# Tuning a minibinder against an Enterococcus type VII secretion effector

The surface this minibinder covers is a long, mostly helical face of a type VII secretion effector from Enterococcus. Leucines, isoleucines and aromatic rings lie along it, interspersed with small alanines and serines and some polar side chains.

Target sequence: MGKVDINYGQARSEISHIENQINSSLSSAKSAVSQLSSLLNESEGAFVSEIKQQFKAEEQIIIASEGFFREMCQALLSAVDTYEEQDRNISNSMDKAIS

Starting binder: MKEKDKPEIEEIAEILTAIPIDAVKEIEEIMEKILKFLDALSKLPDGSKDKKKIKKKIEKYFKKLDKADEKFEKQIDKAVELFKKLLEEPRDD

Computed backbone of the complex, before any changes:
């Protein structure tokens, strides 16, 4: 009844896709910080300085988060691998019981 | 036979839905808009009415960024809590 098999390849693909989406957005935010000074060559004084400080603070949040997401995605991939191995072992046991 | 759902796999799926993709995309989009407003600002003469309007928009978008940061932090806390639950799933027994 129904499908018993879990598509572990699809689960890996979904985890990798999420990691890529997050890394792409974080990379775009880091690029925004590095583009700021080249975009505003004329002095705006305190206004520009405040913007640069706020972008820099945002970059630090993004950098701190990047390591966490990488570690989380790797742990989730390892969990998927473990679950797939467990299913393979169960399938082998059922084959022996049927023979 | 049939394993309808495996608890560990469903917990992985729940963690995936808690990953703060929406908040990260919102932060990226807000920063992109601020950059575009800064580019437009650099092309306008000092003291112009349009330059004042763009500066006010930039300030408004920084308030939106603060809210997106808050949403991001809440989603991170949720994802961490779910991830800890996954690590505890094998029980003490």
């Amino acid at each position: 009844m129904g499908k018993v098999d879990i598509n572990y390849g699809q689960a890996r693909s979904e985890i990798s896709h999420i990691e890529n989406q997050i890394n792409s957005s974080l990379s775009s935010a880091k690029s925004a910080v590095s583009q700021l000074s080249s975009l505003l060559n004329e002095s705006e004084g305190a206004f520009v300085s405040e913007i640069k400080q706020q972008f820099k603070a945002e970059e630090q949040i993004i950098i701190a988060s990047e390591g966490f997401f990488r570690e989380m995605c790797q742990a989730l991939l390892s969990a998927v691998d473990t679950y797939e191995e467990q299913d393979r072992n169960i399938s082998n046991s059922m084959d022996k019981a049927i023979s | 036979m049939k394993e309808k759902d495996k608890p560990e796999i469903e917990e992985i799926a729940e963690i995936l839905t808690a990953i703060p993709i929406d908040a990260v995309k919102e932060i990226e989009e807000i920063m992109e808009k601020i950059l575009k407003f800064l580019d437009a600002l650099s092309k306008l003469p000092d003291g112009s009415k349009d330059k004042k309007k763009i500066k006010k928009k930039i300030e408004k978008y920084f308030k939106k960024l603060d809210k997106a940061d808050e949403k991001f932090e809440k989603q991170i806390d949720k994802a961490v809590e779910l991830f800890k639950k996954l690590l505890e799933e094998p029980r003490d027994d």

All structures and effects described here are computed, not measured. Each variant is compared with the parent sequence, meaning the best design so far. At the outset, the binder has no reliably predicted position on the target.

## Lys25Leu

This substitution lowers the binder's predicted affinity. It replaces a positive charge in the binder's second helix with a hydrophobic side chain. Neither version docks convincingly, so no contact explains the drop.

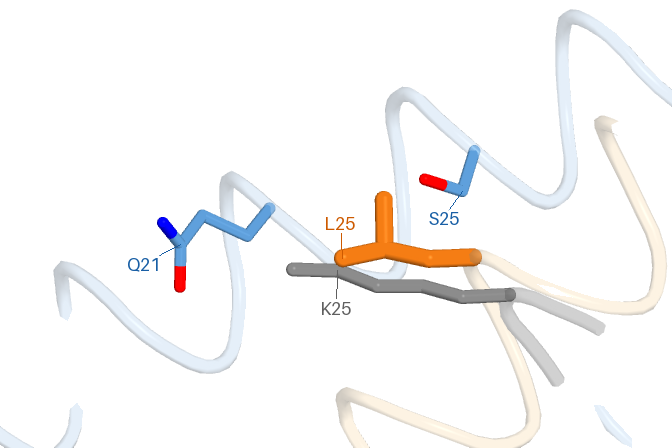
Binder Lys25Leu near target Gln21 and Ser25, with the old side chain gray, the new one orange and target residues blue. Dashes in these pictures mark polar contacts in a single prediction; the text goes by what most predictions agree on, which may be fewer bonds.

## Ile19Val and Glu73Arg

The prediction marks this pair as probably a worse binder. It shortens a loop side chain and reverses a charge in the third helix. Placement remains uncertain, and the two effects cannot be separated.

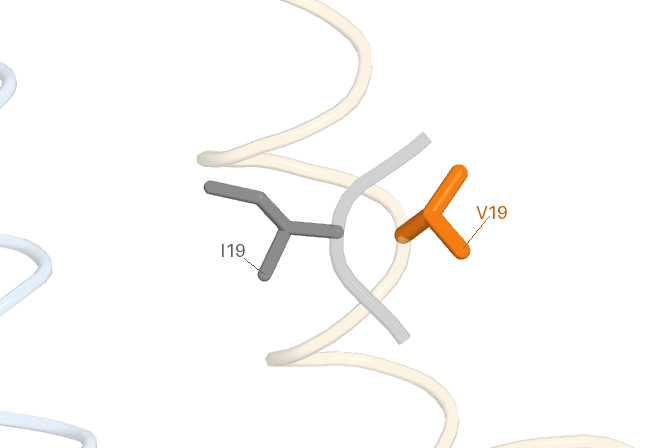
Binder Ile19Val, with the old binder laid onto the new pose and no target residue close enough to draw.

## Lys25Tyr

With Lys25Tyr, the modelled complex seems more loosely bound, and it still lacks a dependable arrangement. Both leucine and tyrosine have now fared worse than lysine, suggesting that this position gains nothing from hydrophobic bulk.

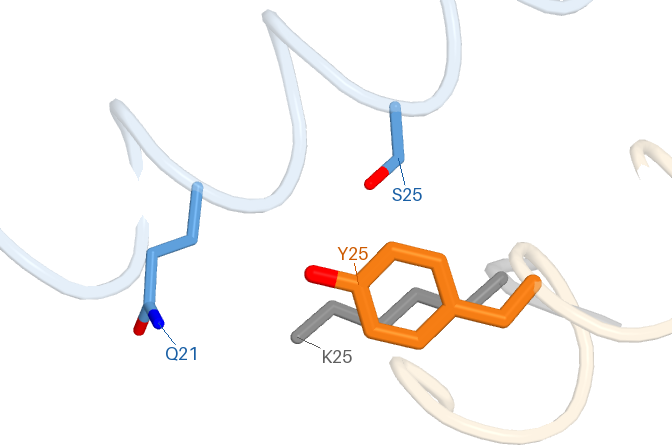
Binder Lys25Tyr beside target Gln21 and Ser25.

## Ile27Tyr

Predicted engagement of the target wanes in the Ile27Tyr variant. A large aromatic ring may fit the second helix less well than isoleucine, but there is no trustworthy pose to check this against.

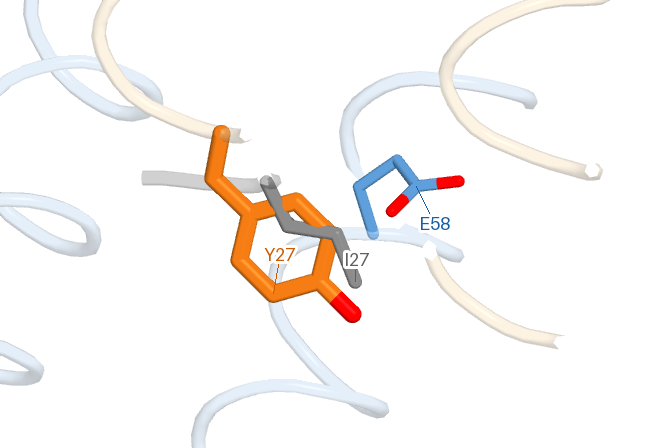
Binder Ile27Tyr with target Glu58.

## Phe72Ala

Owing to Phe72Ala, the complex is expected to weaken. Alanine removes a whole ring from the third helix. Lost hydrophobic packing is a plausible cause, though the docking remains unresolved.

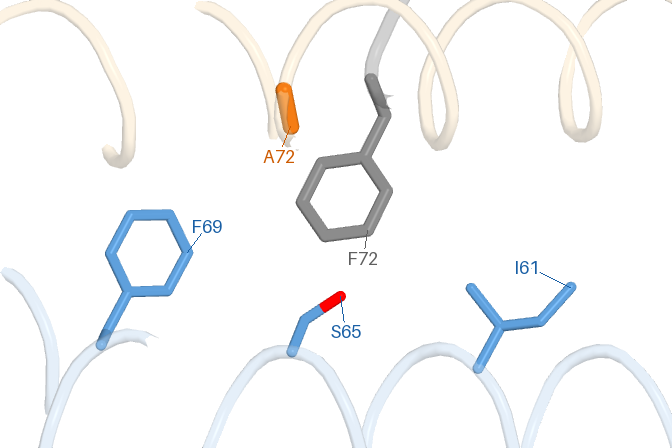
Binder Phe72Ala with target Ile61, Ser65 and Phe69.

## Lys2Ile

Compared with the parent sequence, Lys2Ile produces roughly equivalent predicted binding. The new isoleucine, in the binder's N-terminal loop, finds no lasting hold on the target and is not kept.

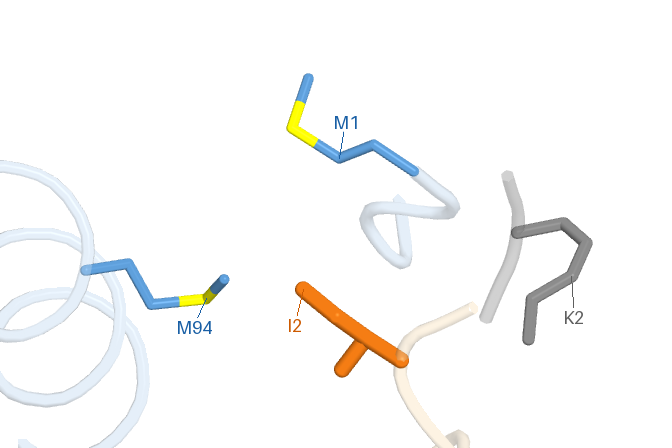
Binder Lys2Ile with target Met1 and Met94, the old binder laid onto the new pose.

## Ile27Ala and Glu28Arg

Together, these substitutions reduce predicted affinity. One strips hydrophobic surface from the second helix and the other reverses the neighboring charge. No clear binding mode emerges to distinguish their effects, and the starting design remains the parent sequence.

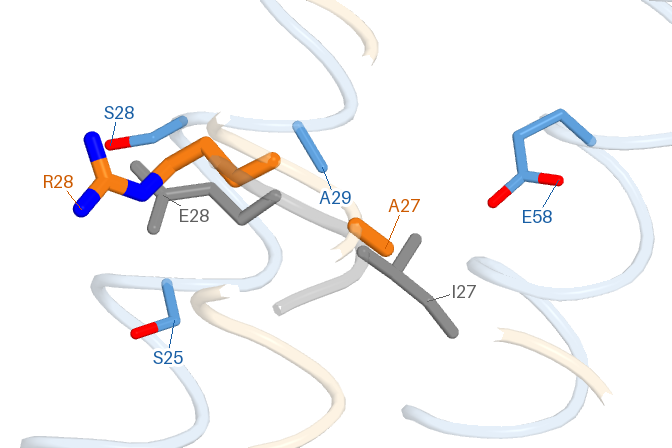
Binder Ile27Ala and Glu28Arg with target Ser25, Ser28, Ala29 and Glu58.

## Met31Leu

The Met31Leu variant is probably a better binder, according to the prediction. The binder now has a well-defined position, with Leu31 in its second helix resting against target Ala29, Val33, Leu36, Phe55 and Glu58.

This patch is largely hydrophobic. Leucine is about as large as methionine but branched and less flexible, so it may fill the space in a more definite way. This variant becomes the parent sequence.

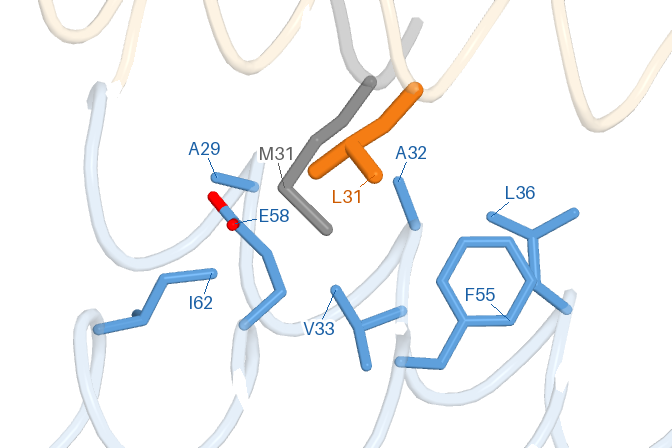
Binder Met31Leu among target Ala29, Ala32, Val33, Leu36, Phe55, Glu58 and Ile62.

## Glu3Ser and Phe83Leu

With these substitutions, the predicted complex seems less tightly held. In the parent sequence, binder Glu3 has no consistent partner, while Phe83 in the third helix lies against target Met72, Ala75 and Leu76. The variant no longer docks reliably. Losing the broad ring is the likelier cause, although it is not tested alone.

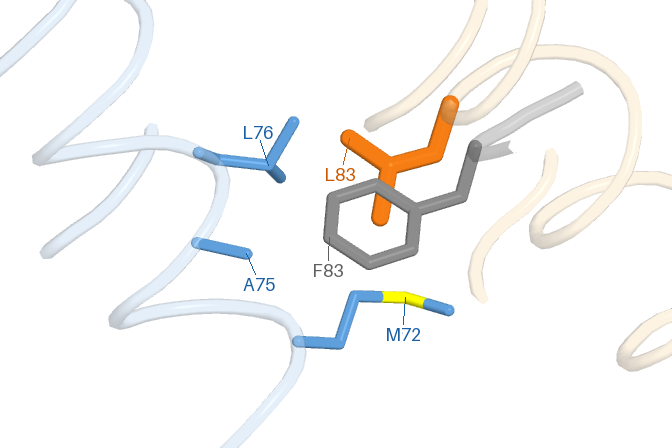
Binder Phe83Leu with target Met72, Ala75 and Leu76.

## Glu28His and Phe62Ile

Predicted engagement of the target intensifies greatly in this variant. Binder His28 touches target Ser28 and Ala29, as the glutamate did, but without the negative charge. In the third helix, Ile62 keeps the phenylalanine's contacts with target Ile51 and Phe55 and gives up Gln54.

Nearby packing shifts too. Binder Glu32 now meets target Ala32, binder Ile34 meets target Leu36, and binder Leu41 reaches target Phe47. Meanwhile, binder Leu31 leaves target Glu58, and binder Leu38 leaves target Phe55. A smaller residue at 62 may let the helices settle more closely, but neither substitution can take sole credit. Both enter the parent sequence.

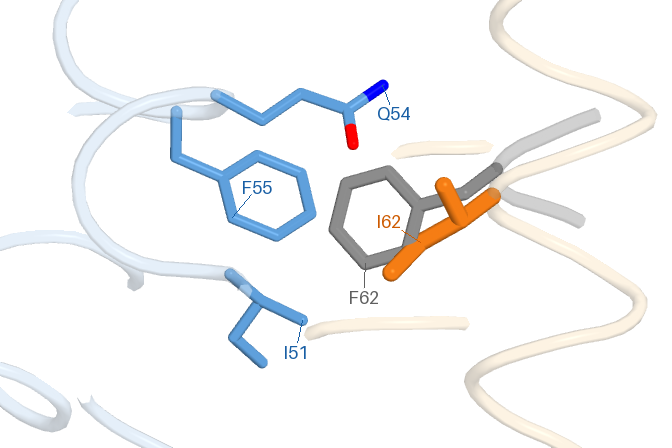
Binder Phe62Ile with target Ile51, Gln54 and Phe55.

## Glu8Gln and Ile62Met

With this pair, the modelled complex stays about as stable as before. In the first helix, binder Gln8 rests on target Tyr83, which the glutamate only grazed. Binder Met62 keeps target Phe55 but trades Ile51 for Gln54. Binder Leu31 and Leu35 also pick up target Ala32 and Leu39, respectively. The added contacts bring no net benefit, and the parent sequence stands.

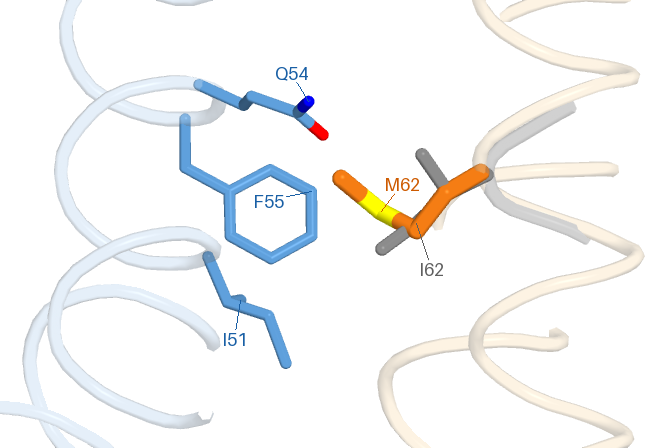
Binder Ile62Met with target Ile51, Gln54 and Phe55.

## Val24Ile and Lys84Asn

Relative to the parent sequence, this variant gives similar predicted binding. Binder Ile24, in the second helix, meets the same target residues as valine: Ile22, Ser25 and Leu26. Position 84 stays unengaged with either side chain. The extra carbon at 24 seems tolerated, but neither substitution is kept.

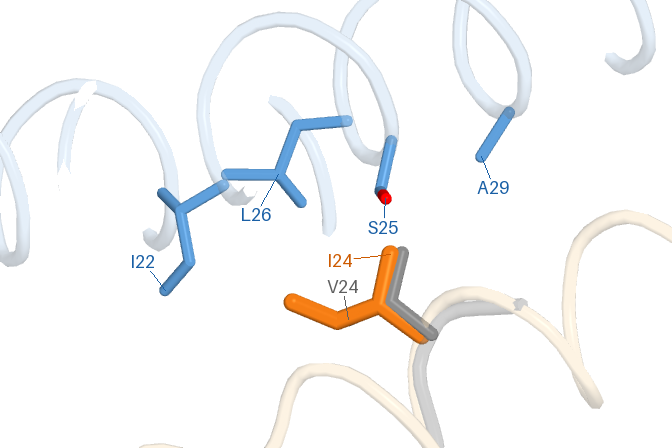
Binder Val24Ile with target Ile22, Ser25, Leu26 and Ala29.

## Leu31Ile and Phe72Leu

These substitutions lower the binder's predicted affinity. Binder Ile31 keeps target Val33 and gains Ala32, but loses Ala29, Leu36 and Phe55. Binder Phe72 lay against target Ser65 and Phe69, whereas Leu72 only brushes Ile61 and Ser65.

Isoleucine branches nearer the backbone than leucine, which may limit its reach, and the smaller residue at 72 loses a ring-to-ring contact. Either could be responsible. New contacts from binder Ile76 to target Phe68 and from binder Ala79 to target Met72 do not compensate.

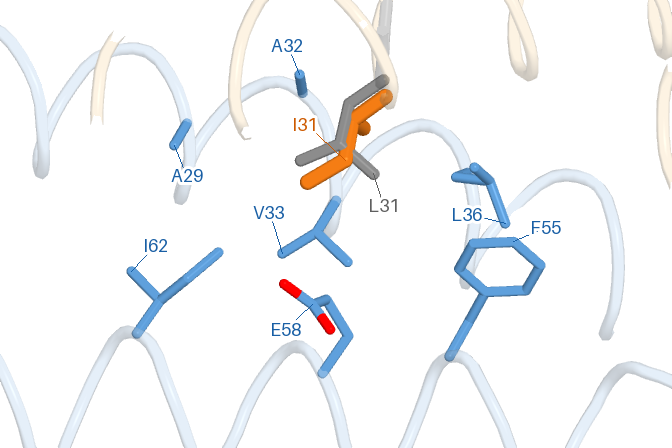
Binder Leu31Ile among target Ala29, Ala32, Val33, Leu36, Phe55, Glu58 and Ile62.

## Leu35Ile

The prediction suggests that Leu35Ile is a neutral change. Binder Ile35 retains target Gln35 and Leu36 and adds Ala32. That alanine also gains binder Leu31 as a neighbor while losing binder Glu32. This part of the second helix apparently accepts either shape, and the parent sequence keeps leucine.

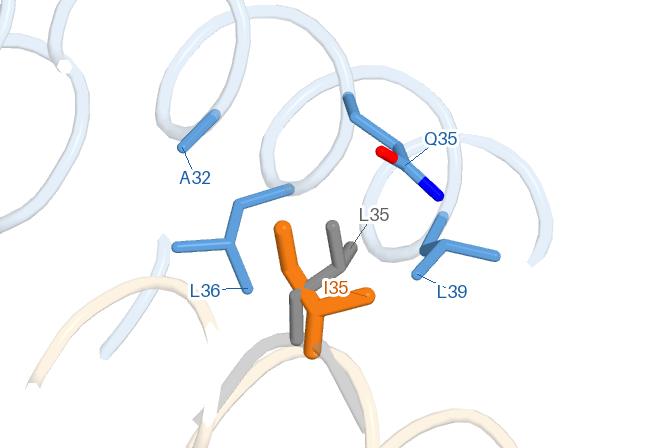
Binder Leu35Ile with target Ala32, Gln35, Leu36 and Leu39.

## Ile76Val and Asp93Asn

With this pair, the modelled complex seems more tightly bound. Binder Val76, in the third helix, rests on target Phe69 just as isoleucine did. The terminal residue 93 makes no persistent contact in either form, and binder Phe72 loses target Ser65.

The contacts do not explain the gain. Relief of crowding or removal of a negative charge might contribute. Both substitutions join the parent sequence.

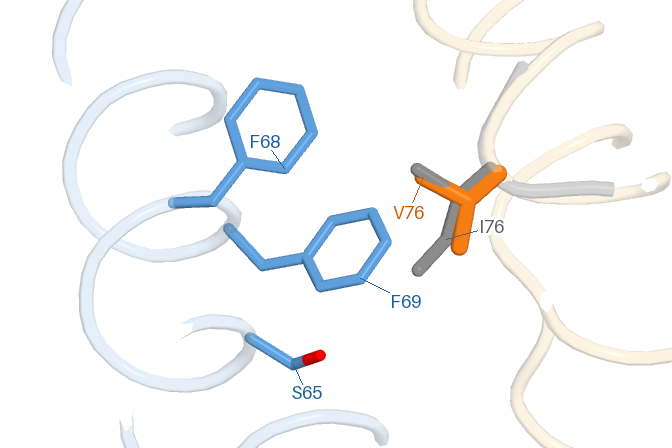
Binder Ile76Val with target Ser65, Phe68 and Phe69.

## Lys25Gln and Glu59Asp

Predicted engagement of the target persists essentially unchanged in this variant. Binder Gln25 skims target Ser25, like the lysine before it. In the third helix, the shorter Asp59 only grazes target Phe47, against which the glutamate lay more fully. Both positions seem to tolerate these polar replacements, which are not carried forward.

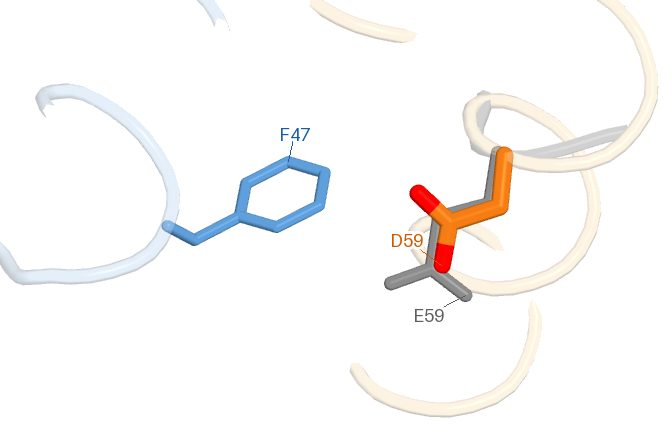
Binder Glu59Asp with target Phe47.

## Ile12Ala and Ile19His

Owing to these substitutions, the complex is predicted to weaken sharply. Binder Ile12, in the first helix, packed against target Ile15, Leu76 and Tyr83. Binder Ile19, in the following loop, nestled among target Ile18, Ile22, Phe69 and Met72. Neither replacement holds on to the target.

Their neighbors rearrange. Binder Ile9 moves from target Tyr8 to Tyr83, which binder Glu8 leaves, and binder Ile15 loses target Leu76. Binder Leu16 and Thr17 gain target Met72 and Ile18, respectively. Alanine is probably too short, and histidine too polar, for these hydrophobic sites, though their separate costs are unknown. The parent sequence is retained.

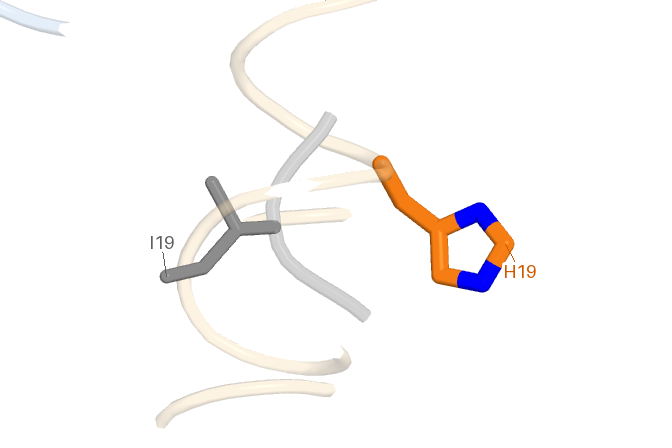
Binder Ile19His, with the old binder laid onto the new pose and no target residue near enough to show.

## The resulting design

The best design overall carries Glu28His, Met31Leu, Phe62Ile, Ile76Val and Asp93Asn. It has a confidently modelled interface and is predicted to bind far better than the start.

Final binder: MKEKDKPEIEEIAEILTAIPIDAVKEIHEILEKILKFLDALSKLPDGSKDKKKIKKKIEKYIKKLDKADEKFEKQVDKAVELFKKLLEEPRDN

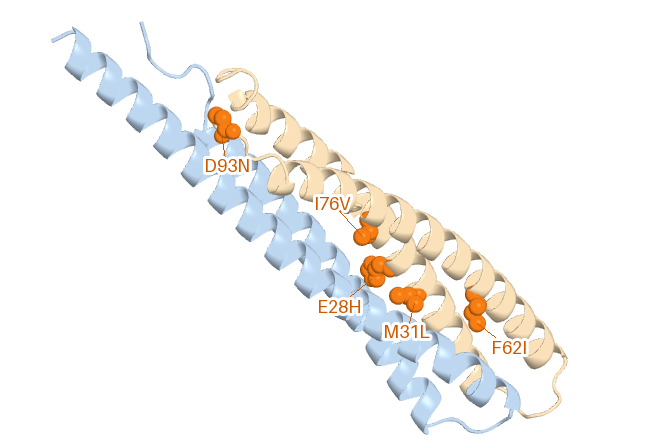
The whole final complex, with the target pale blue, the binder pale orange and side chains that differ from the start as orange spheres.

## What this target wants from a binder

The predictions favor a long strip of hydrophobic side chains shaped to their sites. At one end, binder Ile12 and Ile19 cover the region around target Ile15, Ile18, Ile22 and Leu76. Aromatic rings appear useful at binder 72, facing target Phe69, and at 83, facing target Met72, Ala75 and Leu76.

Farther along, leucine is favored at binder 31, against target Val33, Leu36 and Phe55, and it is the only substitution that improves the prediction alone. Isoleucine at 62, histidine at 28 and valine at 76 come from successful pairs, so their individual value is less certain. Binder positions 24 and 35 accept similar branched hydrophobic residues.

Polar contacts are sparse: binder Asp66 and Asp92 form hydrogen bonds to target Gln54 and Gln86, respectively. Binder Asp69 sits near target Glu58, a possible repulsion that no variant tests.

The predictions favor keeping position 25 polar and avoiding tyrosine or alanine at 27, although that evidence comes largely from poorly docked designs. They also argue against shrinking the rings at 72 and 83, and most strongly against replacing the isoleucines at 12 and 19 together with small or polar residues.